Substitutions in a minibinder against dynein gamma chain protein

The target was dynein gamma chain protein from the Terrabacteria group, possibly one domain of it: MCTNGVNTSQFESMIDMADDYVAVGYRWTHKMAHMAEDGGFASASEKLHAAQALLADARALLDEAKLCVEEGVTVSNGITAKRV

The starting minibinder was: HSKKEKKEKQIKDLKDLIAMAKDFLKKLFDHLPKLFKLLKQAIKDAGGGNATEGQASMIAGIKQMRKDAPIGIPETKKIIVILKKMIEEIKNSN

Here is the predicted structure of the unmutated complex.
Amino acid sequence: MCTNGVNTSQFESMIDMADDYVAVGYRWTHKMAHMAEDGGFASASEKLHAAQALLADARALLDEAKLCVEEGVTVSNGITAKRV
Amino acid sequence: HSKKEKKEKQIKDLKDLIAMAKDFLKKLFDHLPKLFKLLKQAIKDAGGGNATEGQASMIAGIKQMRKDAPIGIPETKKIIVILKKMIEEIKNSN
């Protein structure tokens, strides 16, 4: 299926690839946050958990981007209307 | 038993990081042939003449991802070597 000459299936595949890379960073920072806590680096652990939360938000936005491609909708408020 | 237990936990954590690094390598190796196929199809879809703005953007994006994806392979392999060395150092420490 092509919309404006762009194959939507290919675009979603590229989003999935981006999500794979973010997912690796998410898991790595989560592990490092716990290692920092165990090592007594409380401030570093706090920052690593904050980074982890930002990466989770990024994955949610990538999921929303795929939904927008599938629905073919013009996003006016779609980013603020999260479902799942 | 705190010292022995602490060393065992450190080694476990490093082994977990090695597993995550190996998974990342697998993702990079899986993505390379997919990106090649995506590029070939995107060029074919564009027809070789006057690509639309969307088609040109898609081709450029895939080309950039093909350039970026393999950069991580040698660095991740180095990280795995470093992690294994750290495990051996812990095993050999007092």

Every structure and verdict on binding here is a prediction drawn from a modelled interface, with nothing measured.

The first variant was L17A/D23H, both in binder helix 1. L17 had rested against target W28, K31 and M35, and D23 had formed a salt bridge with target R27. The pair underperformed the starting design in silico. No reliable bound pose emerged, but alanine plausibly gave up nonpolar packing, and histidine lacks the negative charge that suits arginine.

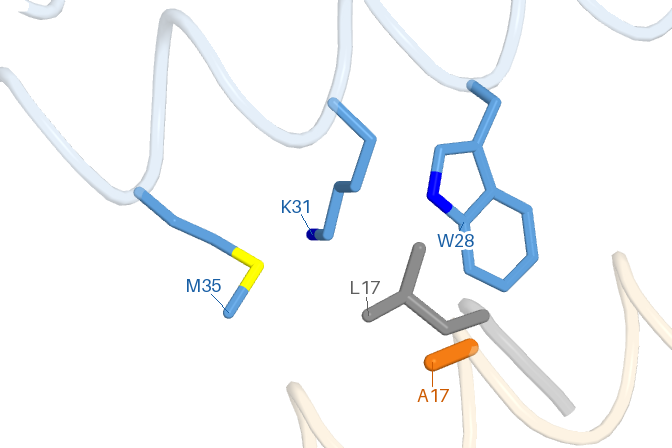
L17A is shown beside target W28, K31 and M35, with the old side chain gray, the new one orange and target residues blue. The close-ups each come from a single predicted structure, whose polar contacts are dashed; the text counts only contacts that most of the models share.

A21Y/A42I/M65I also came from the starting design. A21 and A42 had grazed target W28 and Q10, respectively, while M65 in helix 2 had lain against target M14 and M17. The calculation disfavored this variant. Its placement was uncertain, so crowding by the replacements for alanine, or lost reach at position 65, could only be guessed at.

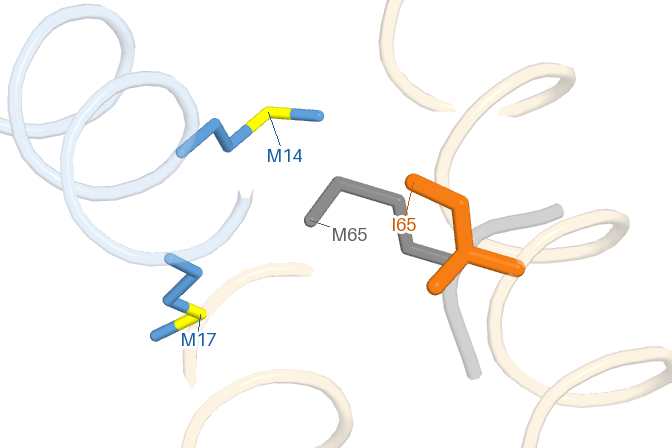
M65I is shown with target M14 and M17.

In M20F/Q41E/M58F, the original M20 had touched target R27, W28 and K31, Q41 had met target Q10, and M58 had contacted target F11 and M14. These substitutions were predicted to weaken binding relative to the start. The model settled on no clear arrangement; rigid rings may have fitted poorly where flexible methionines had been.

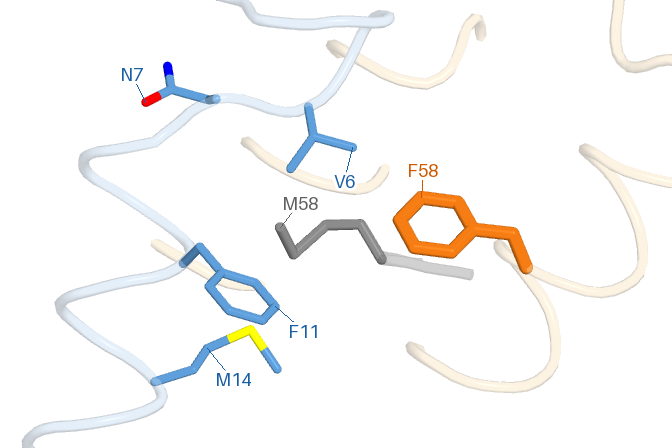
M58F is overlaid on the earlier design's pose, near target V6, N7, F11 and M14.

K27R/L38R/M58L changed M58 again, along with K27, which had leaned on target D20 and V24 near the like charge of target R27. L38 had touched target Q10 and S13, with a backbone hydrogen bond to Q10. The modelled interaction got weaker, and the starting design remained the current lead. Without a dependable pose, contacts could not explain why.

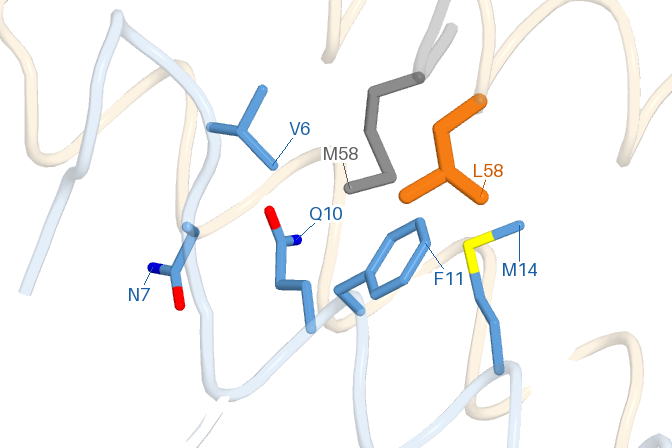
M58L is overlaid on the earlier design's pose, near target Q10, F11 and M14.

M20I/L38M/I62L revisited M20, beside target R27, W28 and K31, and L38, beside target Q10 and S13. It also changed I62, which had sat against target M14. This combination was strongly favored by the calculation and became the current lead. I20 kept target R27 and W28 but no longer packed against K31, while M38 and L62 retained their predecessors' partners. A better fit of nonpolar shapes seemed likely, though no single substitution could be credited.

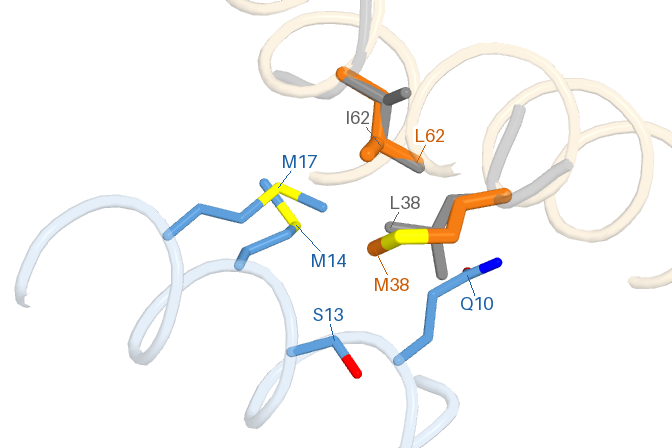
L38M and I62L are shown with target Q10, S13, M14 and M17.

From that lead came L17Q/I20M/Q41L. L17 had nestled among target W28, K31, M32 and M35, I20 had met target R27 and W28, and Q41 had only brushed target Q10. The variant underperformed badly in silico. It could not be placed reliably, but putting a polar amide in a largely nonpolar patch and undoing I20 were both plausible costs.

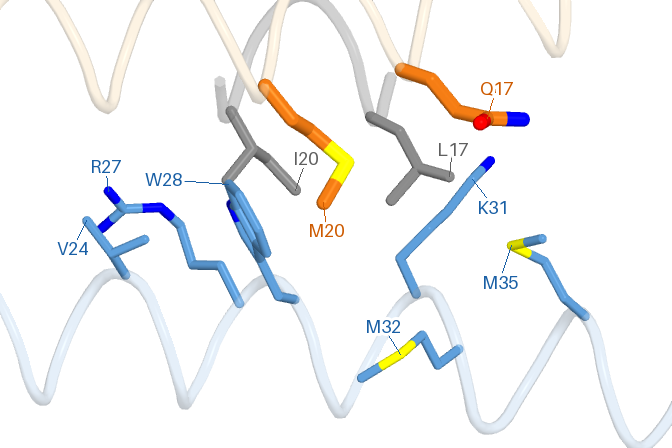
L17Q and I20M are shown with target R27, W28, K31, M32 and M35.

D16L/D23T/Q41N replaced D16 and D23, which had formed salt bridges with target K31 and R27, respectively, and Q41 at the edge of target Q10. The set was computed to be highly unfavorable. No trustworthy pose resulted, although removing acidic partners from a basic stretch of the target offered a reasonable explanation.

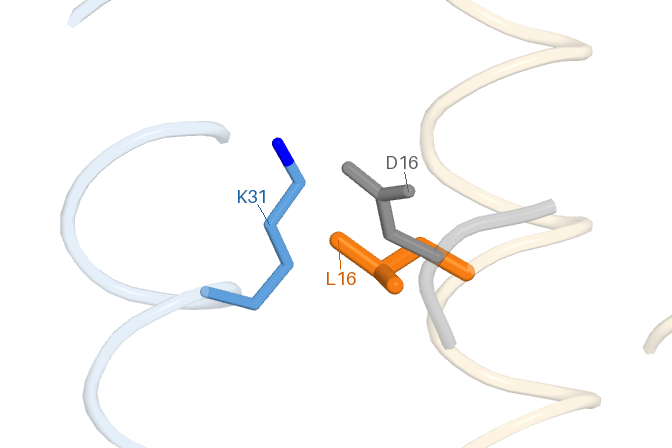
D16L is shown with target K31.

Next came K9R/H31M/L83K. K9 had paired with target D38, and L83 had skimmed target W28. H31 had contacted target M17, D20 and Y21, hydrogen bonding to D20 and Y21. Binding was predicted to weaken. M31 still touched target M17 and Y21 but made no hydrogen bonds, R9 scarcely reached target D38, and K83 had no lasting contact. The lost polar interactions probably contributed.

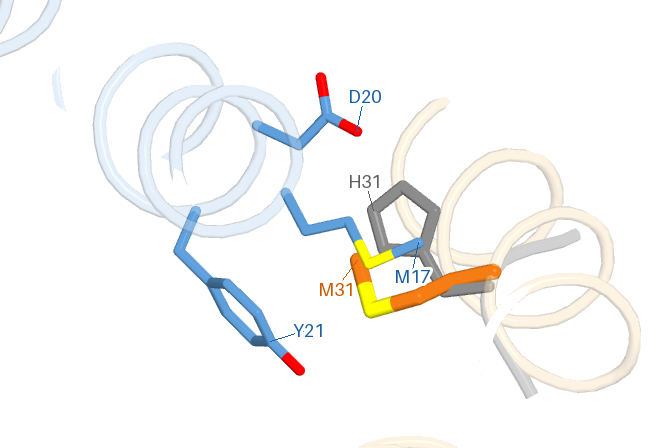
H31M is shown with target M17, D20 and Y21.

In K26S/D45E/M58Q, K26 had lacked a consistent partner, D45 had just reached target N7, and M58 had lain against target Q10, F11 and M14. The modelled interaction got stronger, making this the current lead. E45 hydrogen bonded to target N7, and Q58 touched the same residue and bonded to its backbone, while S26 stayed unengaged. Polar anchoring to this target loop may have outweighed the lost methionine packing.

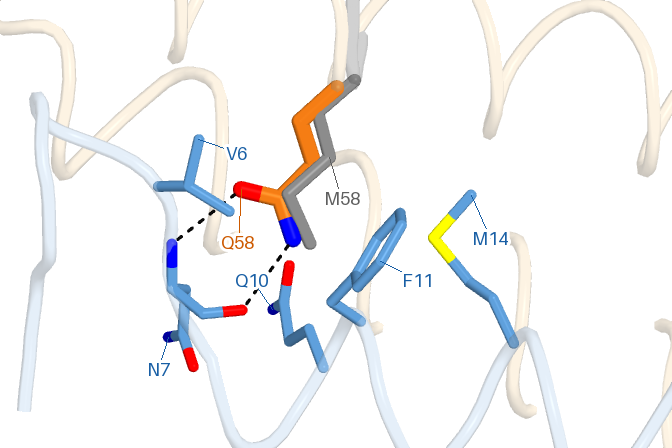
M58Q is shown with target V6, N7, Q10, F11 and M14.

I20M/H31Q/M38L restored the starting residues at I20, by target R27 and W28, and M38, by target Q10 and S13. It also replaced H31, the hydrogen bond partner of target D20 and Y21. The calculation strongly disfavored it. With no convincing pose, the cost could have come from the reversions, from glutamine failing to mimic the histidine ring, or both.

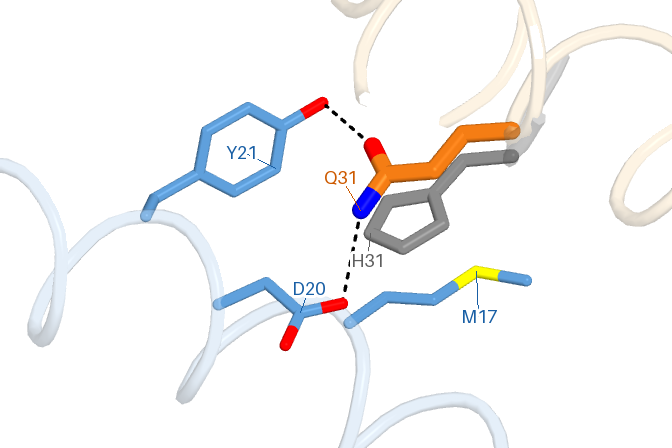
H31Q is shown with target M17, D20 and Y21.

D16G/K27R/K34L altered D16, salt bridged to target K31, along with K27, against target D20 and V24, and K34, against target M17. It underperformed the current lead in silico. Binder R27 gained a salt bridge to target D20 but sat near the target's own R27. L34 kept target M17, which binder M38 now touched too, and G16 hardly contacted target K31. Losing the D16 bridge and putting glycine in a helix may have outweighed the gains.

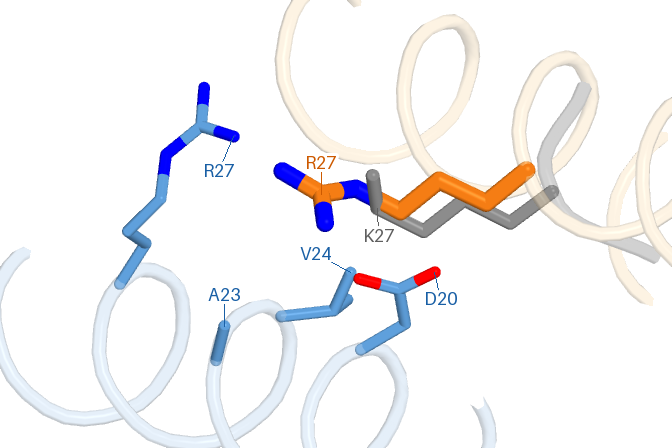
K27R is shown with target D20, A23, V24 and R27.

F24L/M65F/I79M exchanged nonpolar residues. F24 had covered target Y21 and V24, M65 had met target M14 and M17, and I79 had touched target W28. The modelled interaction became much weaker. L24 and M79 kept the same partners, whereas F65 retained only target M17. A rigid ring at position 65 was therefore a suspect, though its effect was not isolated.

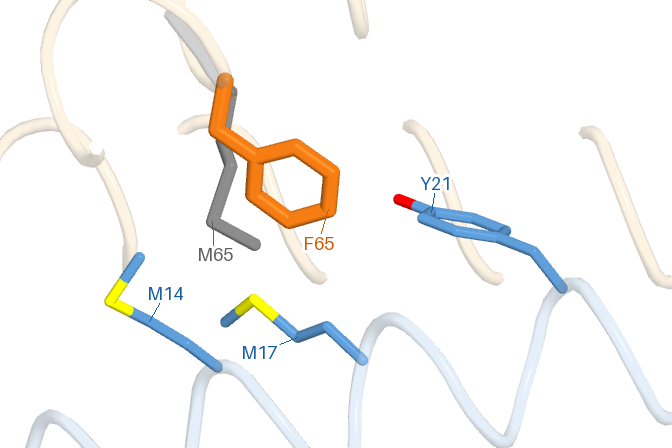
M65F is shown with target M14, M17 and Y21.

K34R/E45D/L62I changed K34 and L62, which had rested on target M17 and M14, respectively, and E45, which had hydrogen bonded to target N7. Predicted binding was essentially unchanged, so the current lead stayed. R34 and I62 kept those contacts, D45 only grazed target N7, and binder M38 picked up target M14. Unless the changes offset each other, neither L62 nor the E45 hydrogen bond was crucial.

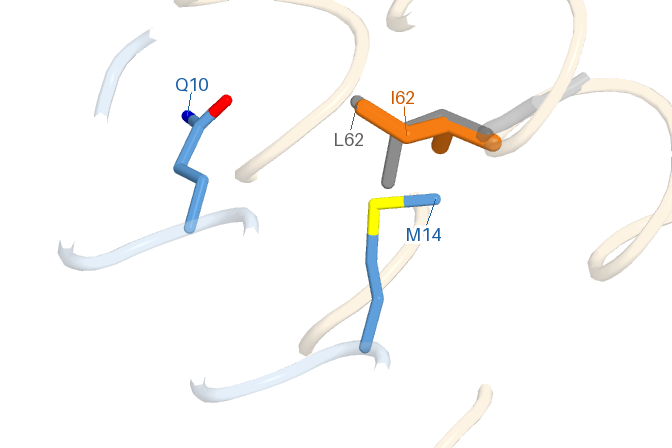
L62I is shown with target Q10 and M14.

K27L/P70I replaced K27, beside target D20 and V24, and P70, a helix 2 residue without a regular target partner. The pair was computed to be favorable and was carried forward as the current lead. L27 packed only against target D20, and I70 made no sustained contact, so the contacts did not explain the gain. Removing proline may have steadied the helix, or removing lysine may have eased repulsion near target R27.

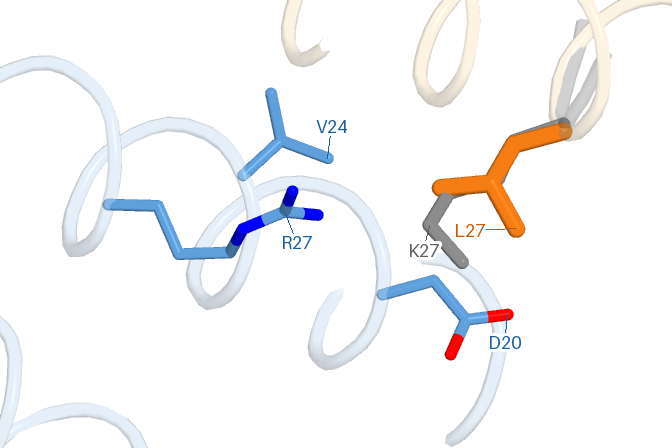
K27L is shown with target D20, V24 and R27.

D30R/K67A changed a residue in each of helices 1 and 2, neither in persistent contact with the target. The calculation showed no real preference, and the current lead was kept. R30 and A67 also stayed off the interface, which probably explained the tolerance.

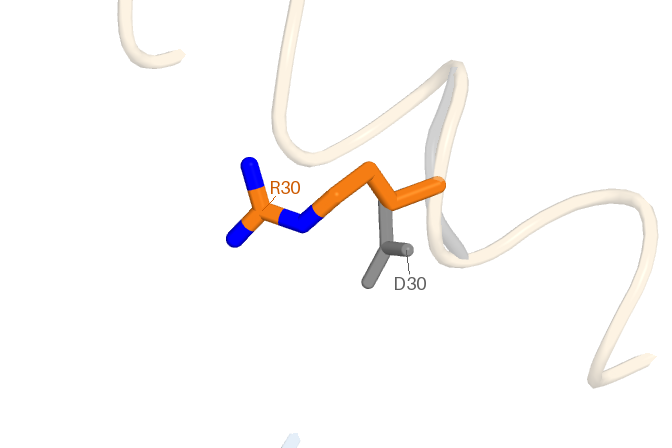
D30R is shown with no target residue near enough to draw.

In I20Q/E45H/G54E, I20 had pressed against target R27 and W28, E45 had bonded to target N7, and G54 had brushed target V6. The substitutions were predicted to weaken binding sharply. Q20 kept its neighbors and hydrogen bonded to the backbone of target W28, H45 shifted to target C2, and E54 skimmed target N4 and V6. Binder A21 gained packing with target W28 and binder Q41 a hydrogen bond to target Q10, but the salt bridge from D23 to target R27 disappeared. That loss, the missing E45 bond and the cost of stripping water from Q20 may have exceeded the gains.

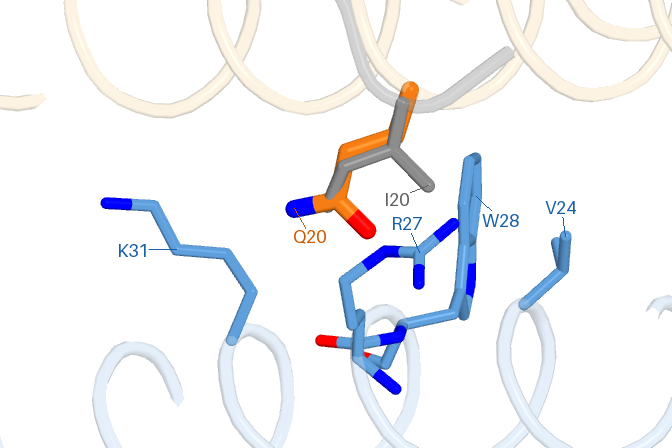
I20Q is shown with target V24, R27, W28 and K31.

F24L/D30R combined a change at F24, against target Y21 and V24, with one at the unengaged D30. It performed about as well in silico as the current lead, which was retained. L24 held the same partners and R30 found none, suggesting that position 24 did not need an aromatic ring. This also pointed toward M65F or I79M as the source of the earlier large drop.

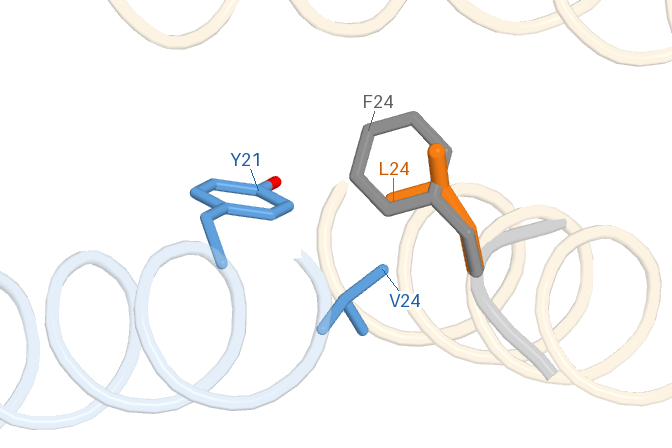
F24L is shown with target Y21 and V24.

The best design overall carried M20I/K26S/K27L/L38M/D45E/M58Q/I62L/P70I. It far outperformed the start in silico, and its interface was modelled with confidence: HSKKEKKEKQIKDLKDLIAIAKDFLSLLFDHLPKLFKMLKQAIKEAGGGNATEGQASQIAGLKQMRKDAIIGIPETKKIIVILKKMIEEIKNSN

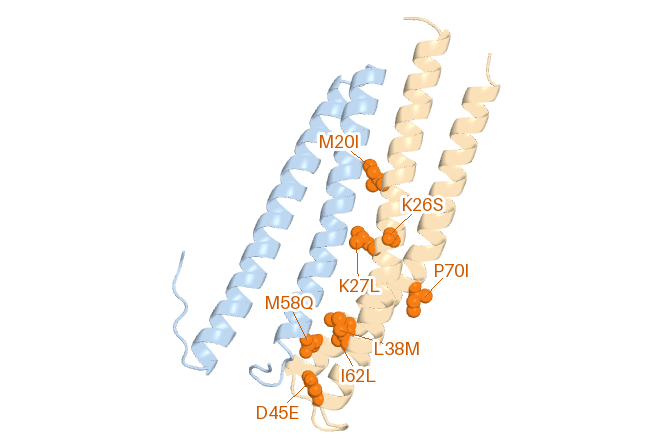
The final complex is shown with the target pale blue, the binder pale orange and side chains that differ from the start as orange spheres.

Overall, the predictions favored a binder with nonpolar side chains along the target's helical face: L17 and I20 at target W28, phenylalanine or leucine at position 24 against target Y21 and V24, and M38 by target Q10 and S13. In helix 2, leucine or isoleucine at position 62 suited target M14, with flexible M65 spanning target M14 and M17. The favored polar partners were acidic D16 and D23 opposite target K31 and R27, H31 bonding to target D20 and Y21, K9 opposite target D38, and E45 and Q58 reaching target N7.

The calculation disfavored variants that shrank binder L17, made position 17 or 20 polar, removed the acids at 16 or 23, replaced H31, or put phenylalanine at 20, 58 or 65. Since substitutions were always tested in groups, these are patterns to avoid more than verdicts on single residues.